# A minibinder against a Mammaliicoccus SH3 domain-containing protein

A loop phenylalanine stands out at the binding site of this target, an SH3 domain-containing protein from Mammaliicoccus. Together with a tyrosine and a methionine, it offers a largely hydrophobic surface to three strands of a 79-residue minibinder. All structures and binding effects described here are computed predictions, not laboratory measurements.

Target sequence: MWFIRPTFNNNSTSGWQQNQYGTWYKTESARFTSSTTIIKRYDGPFRSMPQAGSITSGQSVRYDEVCLQDGHVWIGYTDSKGKRTYIPIRTWNGVNPPNHGVGSLWGTIS

Starting binder sequence: MSSKKKKYRFYLMRNSEGNAYLIILEENEDGTTRGYAYDIKELSPEKIEEFLRLASKYPSDYGLSPEELEAAIREAQAQ

Co-folded model of the target and the binder:
Amino acid sequence: MWFIRPTFNNNSTSGWQQNQYGTWYKTESARFTSSTTIIKRYDGPFRSMPQAGSITSGQSVRYDEVCLQDGHVWIGYTDSKGKRTYIPIRTWNGVNPPNHGVGSLWGTIS
Amino acid sequence: MSSKKKKYRFYLMRNSEGNAYLIILEENEDGTTRGYAYDIKELSPEKIEEFLRLASKYPSDYGLSPEELEAAIREAQAQ
């Protein structure tokens, strides 16, 4: 349920919603191009999830989801095997939207 | 967002391969939240005892109760 657009409509904030596990998420379609090597994760935006390979400097993915979880901003997309894959792209200070703080982006978004 | 009580929220999540993960949200008094996910089969007895203690000490209106948490962990580990 987690990764198939669950909605927890608890007073949406600036386009952010919480899913059933309390993860802040929103829909956003764009391209991320990494400036460094980042480990990708399957199934959820947590650094303890199974590794889904890595994105290296200069590589790009198109994503459809952004999450706040586990101290990071994550992008989410469906990989070539049909699995939901998440990449942390900057830090998140743990403050809920709309006043959340984020660190420098580890790449570019286009 | 300040003035919140410290709380721990616990959830059981099964990933796309059927593996069980314990999702933990630590909600702090300063309004920040930290999230953790643990593969339930990799939890030590010491970690389980710690999580059950946190669930009782810092209860939440959301997620698994301490009793439900204990049952969920035991069931998932029996696999």
């Amino acid at each position: 349920m987690w990764f198939i657009r669950p909605t927890f409509n608890n007073n949406s904030t600036s386009g952010w919603q919480q899913n059933q596990y309390g993860t802040w998420y929103k829909t956003e379609s764009a391209r991320f191009t990494s400036s460094t090597t980042i480990i990708k994760r399957y199934d959820g935006p947590f650094r303890s999830m199974p590794q889904a390979g890595s994105i290296t400097s200069g590589q790009s993915v198109r994503y459809d989801e952004v999450c706040l979880q586990d101290g990071h901003v994550w992008i989410g997309y469906t990989d070539s095997k049909g699995k939901r894959t998440y990449i942390p792209i900057r830090t998140w200070n743990g403050v809920n939207p709309p006043n959340h703080g984020v660190g420098s982006l580890w790449g570019t978004i286009s | 967002m300040s003035s919140k009580k410290k709380k721990y929220r616990f959830y059981l999540m099964r990933n796309s391969e059927g593996n069980a993960y314990l999702i933990i949200l630590e909600e702090n008094e300063d309004g920040t939240t930290r999230g953790y996910a643990y593969d339930i089969k990799e939890l030590s007895p010491e970690k389980i005892e710690e999580f059950l203690r946190l669930a009782s000490k810092y209860p939440s209106d959301y997620g698994l109760s301490p009793e439900e948490l204990e049952a969920a962990i035991r069931e998932a580990q029996a696999q």

At the start, binder Y11 and M13 in strand 1 rest on target Y21. Binder I23 in strand 2 and A37 in strand 3 lie against target F46, and binder Y21 covers target M49 and P50. Swaps always refer to the binder, and each variant is compared with the parent sequence, meaning the best design so far.

## The strands over target F46 and Y21

Y36N/A37T/Y38F, in strand 3, is strongly disfavored by the calculation. In the parent sequence, A37 sits against target F46 and M49 and hydrogen-bonds through its backbone to target S48, while the two tyrosines make little contact. The variant has no reliable bound structure, so crowding by the branched threonine is only one possible cause.

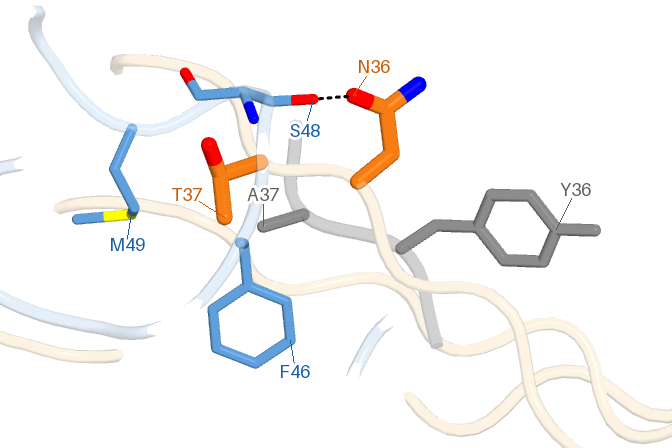
A37T and Y36N near target F46, S48 and M49, with old side chains in gray, new ones in orange and target residues in blue. Here and below, any dashes link polar atoms that lie close in one sampled model; a bond that most other predictions lack is treated as absent in the text.

With M13L/S16H/I23L, predicted binding is sharply reduced. Binder M13 normally contacts target Y21 and M49, I23 meets target F46, and loop residue S16 grazes target D43 and K83. The variant cannot be placed with confidence. Leucine may be the wrong shape despite being hydrophobic, or histidine may be too bulky for the loop.

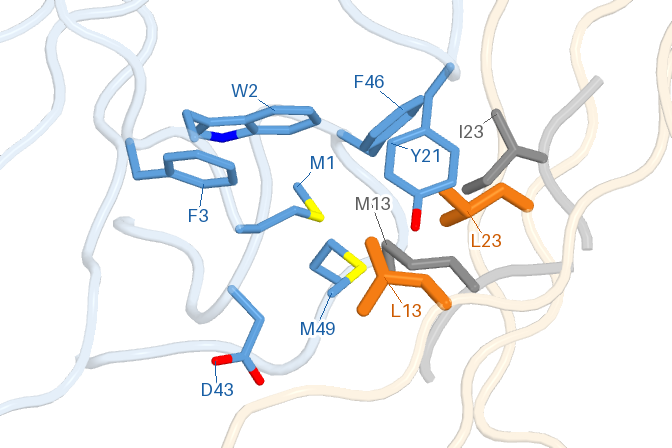
M13L and I23L with target Y21, F46 and M49.

Y11T/R14E, in strand 1, is predicted to boost binding and becomes the parent sequence. The smaller T11 still rests on target Y21, and E14 only brushes target F3. Binder R9 gains a hydrogen bond to the backbone of target Q20, and the S16 backbone replaces binder N15 as a hydrogen-bond partner of target D43. The benefit may lie in these adjustments nearby.

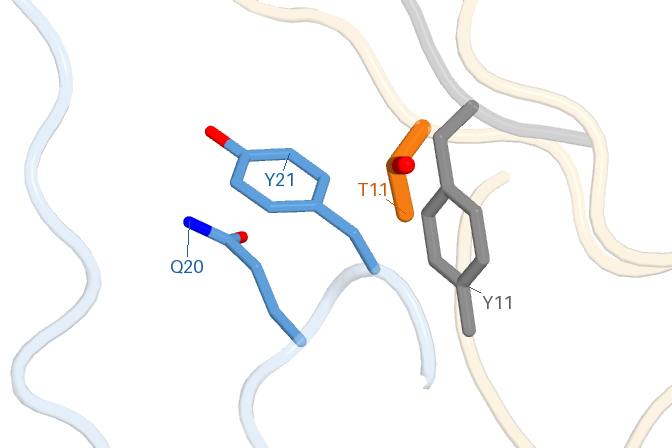
Y11T beside target Q20 and Y21.

## Strand 3 and the target loop around G94

R9A/T32S reduces predicted binding. Alanine cannot make the hydrogen bond from binder R9 to target Q20, whereas S32 lies against target G94 as threonine does. The lost bond is the more visible change, though the two swaps are not separated.

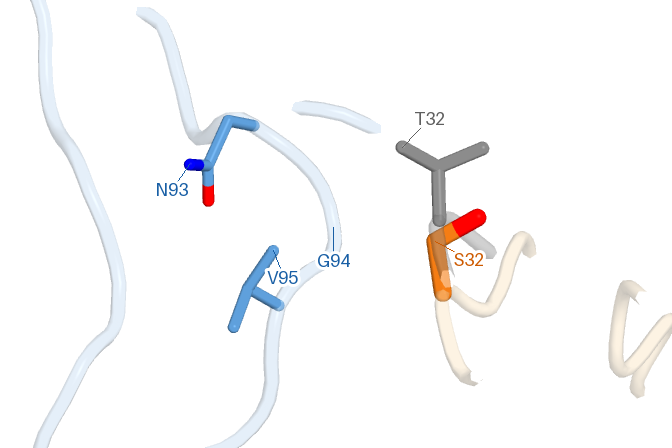
T32S next to target N93, G94 and V95.

The calculation favors L25N/T33V/Y36R, and all three swaps are carried forward. In strand 2, N25 trades leucine's contact with target G22 for a hydrogen bond to the backbone of target Y21, a natural partner for an amide. V33 keeps the main-chain bond to target G94 and adds a nonpolar contact with target W92. R36, like the tyrosine before it, only skims target F46.

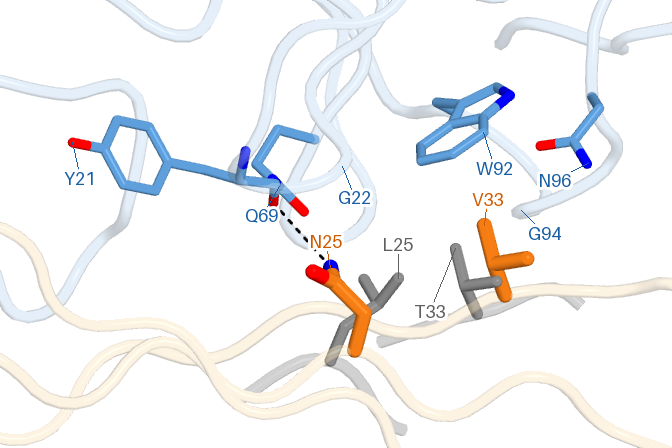
T33V and L25N with target Y21, G22, W92 and G94.

T11Y/S16A/V33N/R36Y is predicted to diminish binding greatly. By now binder S16 hydrogen-bonds to both target D43 and K83, and alanine, which has no hydroxyl, loses both partners. The bond from binder R9 to target Q20 also disappears. These losses apparently outweigh the additions, which include Y11 reaching target Q20 and N33 bonding to target N96. Position 36 stays marginal.

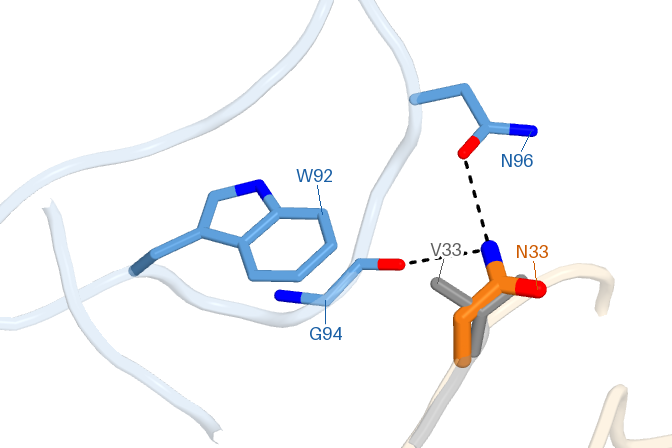
V33N near target W92, G94 and N96.

## The target loop from F46 to P50

Predicted binding is improved by L12V/Y21W/I48V/L54N, which becomes the parent sequence. Just before this swap, binder Y21 lies on target M49 alone, whereas the broader tryptophan ring spans target S48, M49 and P50. That coverage is a plausible source of the gain, although binder V33 loses its contact with target W92. V12 hardly meets the target and helix positions 48 and 54 have no lasting contact, but indirect effects remain possible.

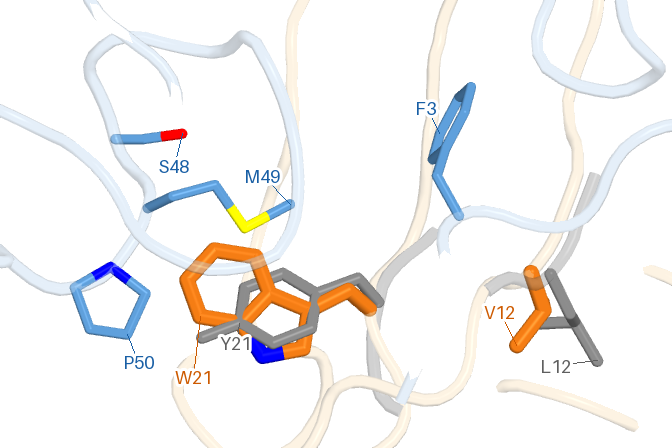
Y21W and L12V with target F3, S48, M49 and P50.

G35A/A37P brings a large drop in predicted binding. Both new side chains touch target F46, but proline has no amide hydrogen and fits strands poorly, and the backbone bond to target S48 is lost. The binder shifts, separating its W21 from target S48 and its T32 and V33 from target G94.

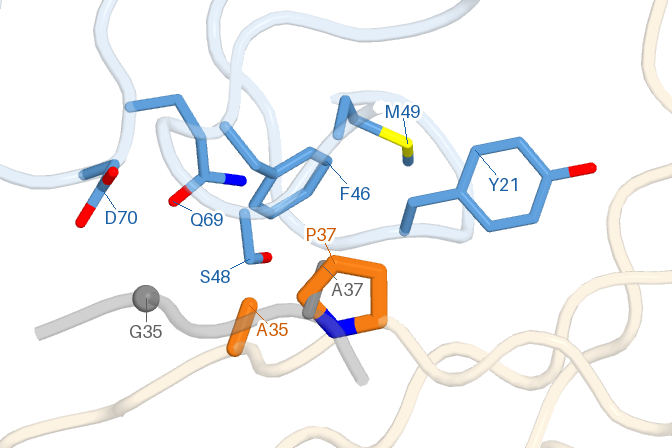
A37P and G35A beside target F46, S48 and M49.

R9H/V12F/S16W/A37W is heavily disfavored by the calculation. Binder R9 and V12 make only light contact in the parent sequence, while S16 and A37 are small residues held close to the target by hydrogen bonds. Tryptophan may not fit at either site, but there is no dependable model of the complex to confirm this.

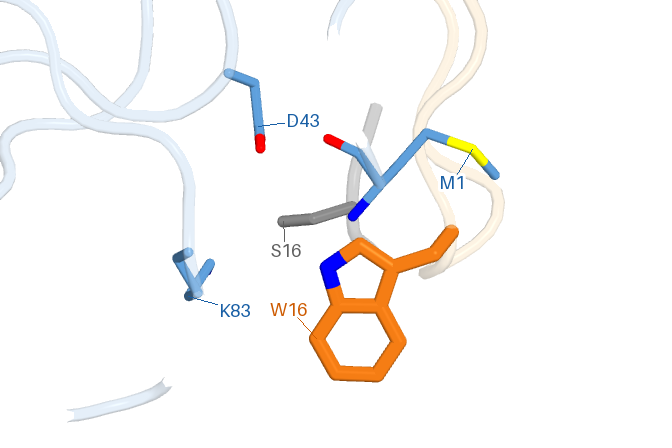
S16W, laid onto the earlier design's pose, with target M1, D43 and K83.

For R36Q/A37V, predicted binding is much reduced. In the current parent sequence, R36 forms a salt bridge with target D70, despite lying near the positive target R47, and glutamine gives up that bridge. V37 keeps the backbone bond to target S48 and touches more of the loop, yet binder W21 leaves target S48 and binder S16 loses its backbone bond to target D43. Valine may be propping the sheet away from the target.

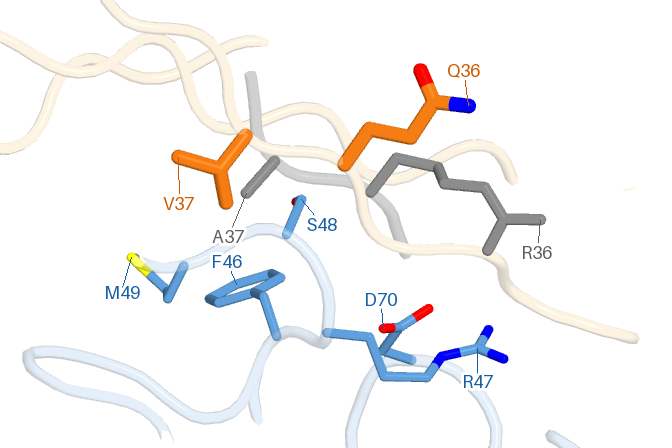
A37V and R36Q among target F46, R47, S48, M49 and D70.

## The polar rim of the site

The calculation disfavors E14M/S16G/V33E. G16 retains the backbone bond to target D43 but lacks serine's side-chain bonds to target D43 and K83, which may explain the decline. E33 adds a hydrogen bond to target Q18 and keeps its main-chain link to target G94, while M14 makes no stable contact.

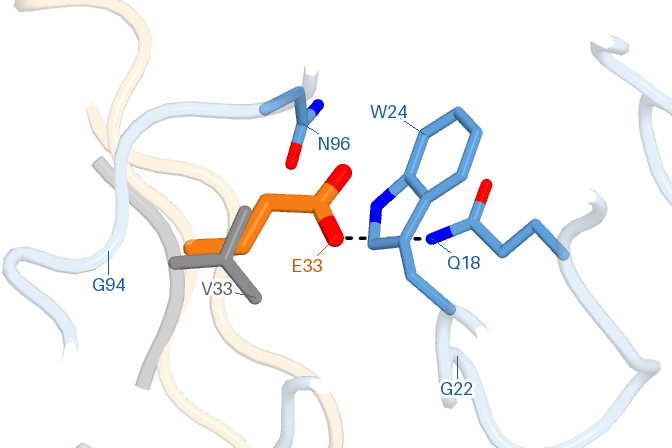
V33E with target Q18, G94 and N96.

R9Q/R36N leaves predicted binding essentially unchanged, and the parent sequence stays. N36 gives up both the bridge to target D70 and the possible repulsion from target R47. Q9 settles against target F8, and binder Y62 and G63 gain hydrogen bonds to target N9 and R5, respectively. Either the changes offset one another or the bridge is worth little overall.

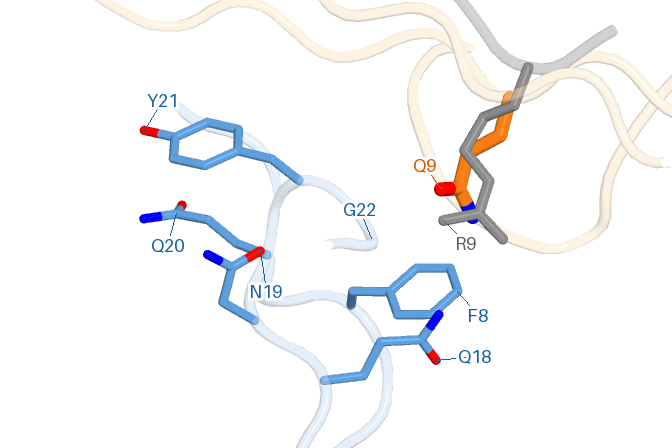
R9Q near target F8, N19, Q20 and G22.

E17K/T32E/Y62T is predicted to diminish binding. Reversing the charge at loop position 17 removes its salt bridge with target K83, and neighboring S16 loses its backbone bond to target D43. E32 also sits more loosely on target G94 than threonine does, so either site could be responsible. Position 62 has no persistent contact before or after.

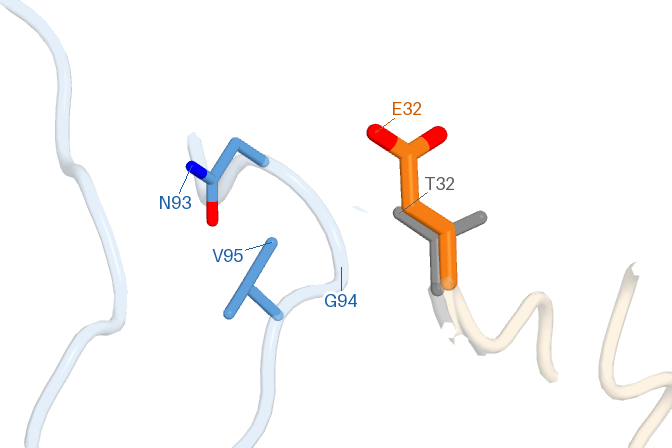
T32E alongside target N93, G94 and V95.

With N15G/E46A/S56R/Y62K, predicted binding is about the same, and the swaps are not kept. Glycine gives up most of the contact between binder N15 and target D43, suggesting that this side chain is dispensable. Helix positions 46 and 56 remain off the interface, and K62 only grazes target Q18.

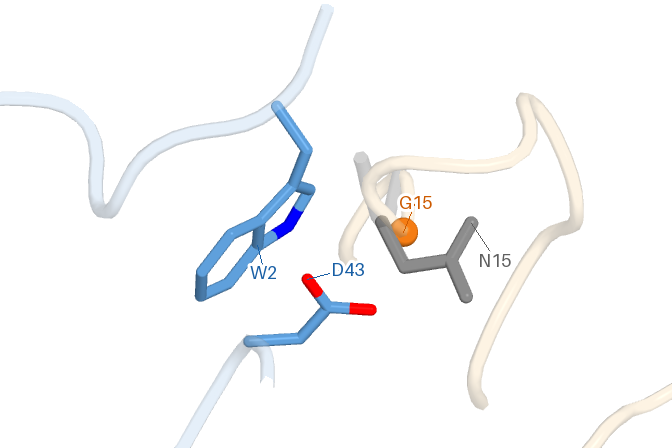
N15G beside target W2 and D43.

## Side chains facing target S48 and M49

V33P/A37Q greatly reduces predicted binding. Both original residues bond through their backbones, V33 to target G94 and A37 to target S48. Proline could disrupt the first link and glutamine could crowd the second, but the modelled placement is too uncertain to tell.

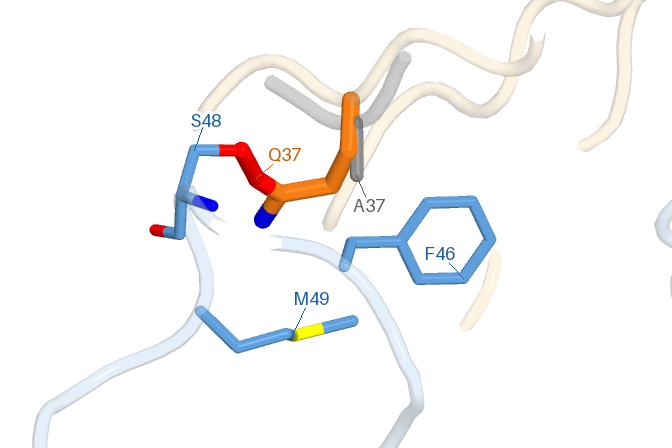
A37Q with target F46, S48 and M49.

G35N/R36Y/A37V is strongly disfavored by the calculation. N35 gains a hydrogen bond to target Q69, while Y36 loses the bridge to target D70. As in the earlier V37 variant, binder W21 parts from target S48 and binder S16 loses bonding to target D43. The repetition points to valine, although it never appears as a lone swap.

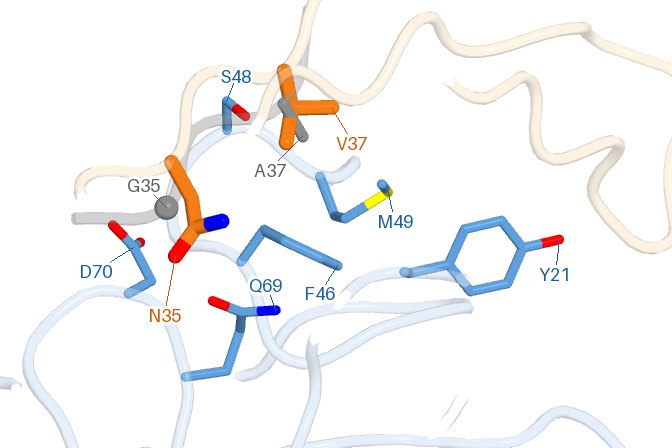
A37V and G35N near target F46, S48, Q69 and D70.

Under E14Y/W21L, predicted binding is reduced. Leucine reaches only target M49, where tryptophan also covers target S48 and P50, and position 14 goes from a faint contact with target M1 to no steady one. This fits the idea that a broad ring suits binder position 21.

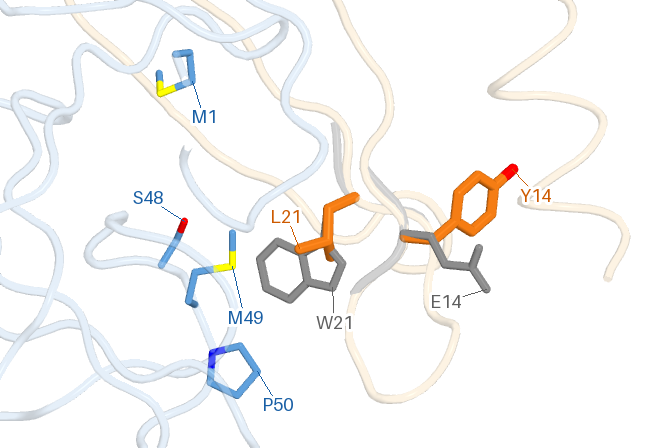
W21L and E14Y with target M1, S48, M49 and P50.

## The interface as a whole

The best design combines Y11T/R14E, L25N/T33V/Y36R and L12V/Y21W/I48V/L54N. Its predicted binding is greatly improved over the start, and its interface is modelled with confidence.

Final binder sequence: MSSKKKKYRFTVMENSEGNAWLIINEENEDGTVRGRAYDIKELSPEKVEEFLRNASKYPSDYGLSPEELEAAIREAQAQ

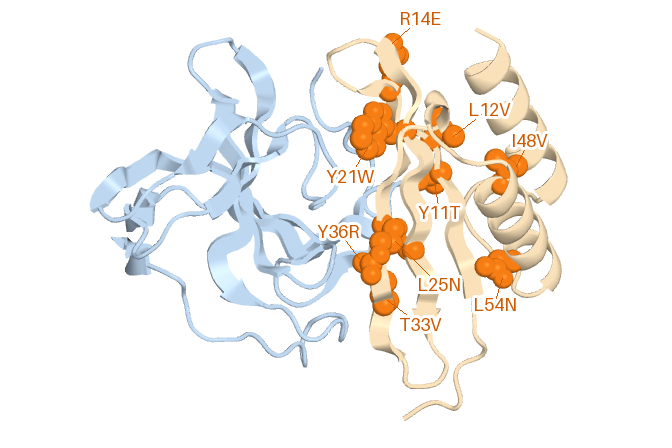
The final complex, with the target in pale blue, the binder in pale orange and side chains that differ from the start as orange spheres.

The predictions favor a sheet with a closely fitted hydrophobic center. Binder T11, M13 and I23 cover target Y21, with M13 also reaching target M49 and I23 reaching target F46. A large aromatic at binder position 21 spans target S48 to P50, while alanine at 37 meets target F46 and bonds through its backbone to target S48.

Around this center, the favored design has serine at 16 for target D43 and K83, an acidic residue at 17 for target K83, and an amide at 25 for the backbone of target Y21. Binder T32 and the V33 backbone hold target G94. The salt bridge from binder R36 appears replaceable.

Because the swaps come in groups, preferences at single positions are inferences. The clearest is to avoid enlarging binder A37, since every variant that does so suffers a large predicted loss. The predictions also argue against replacing binder S16, reversing the charge at 17, shrinking W21 or putting proline into strand 3.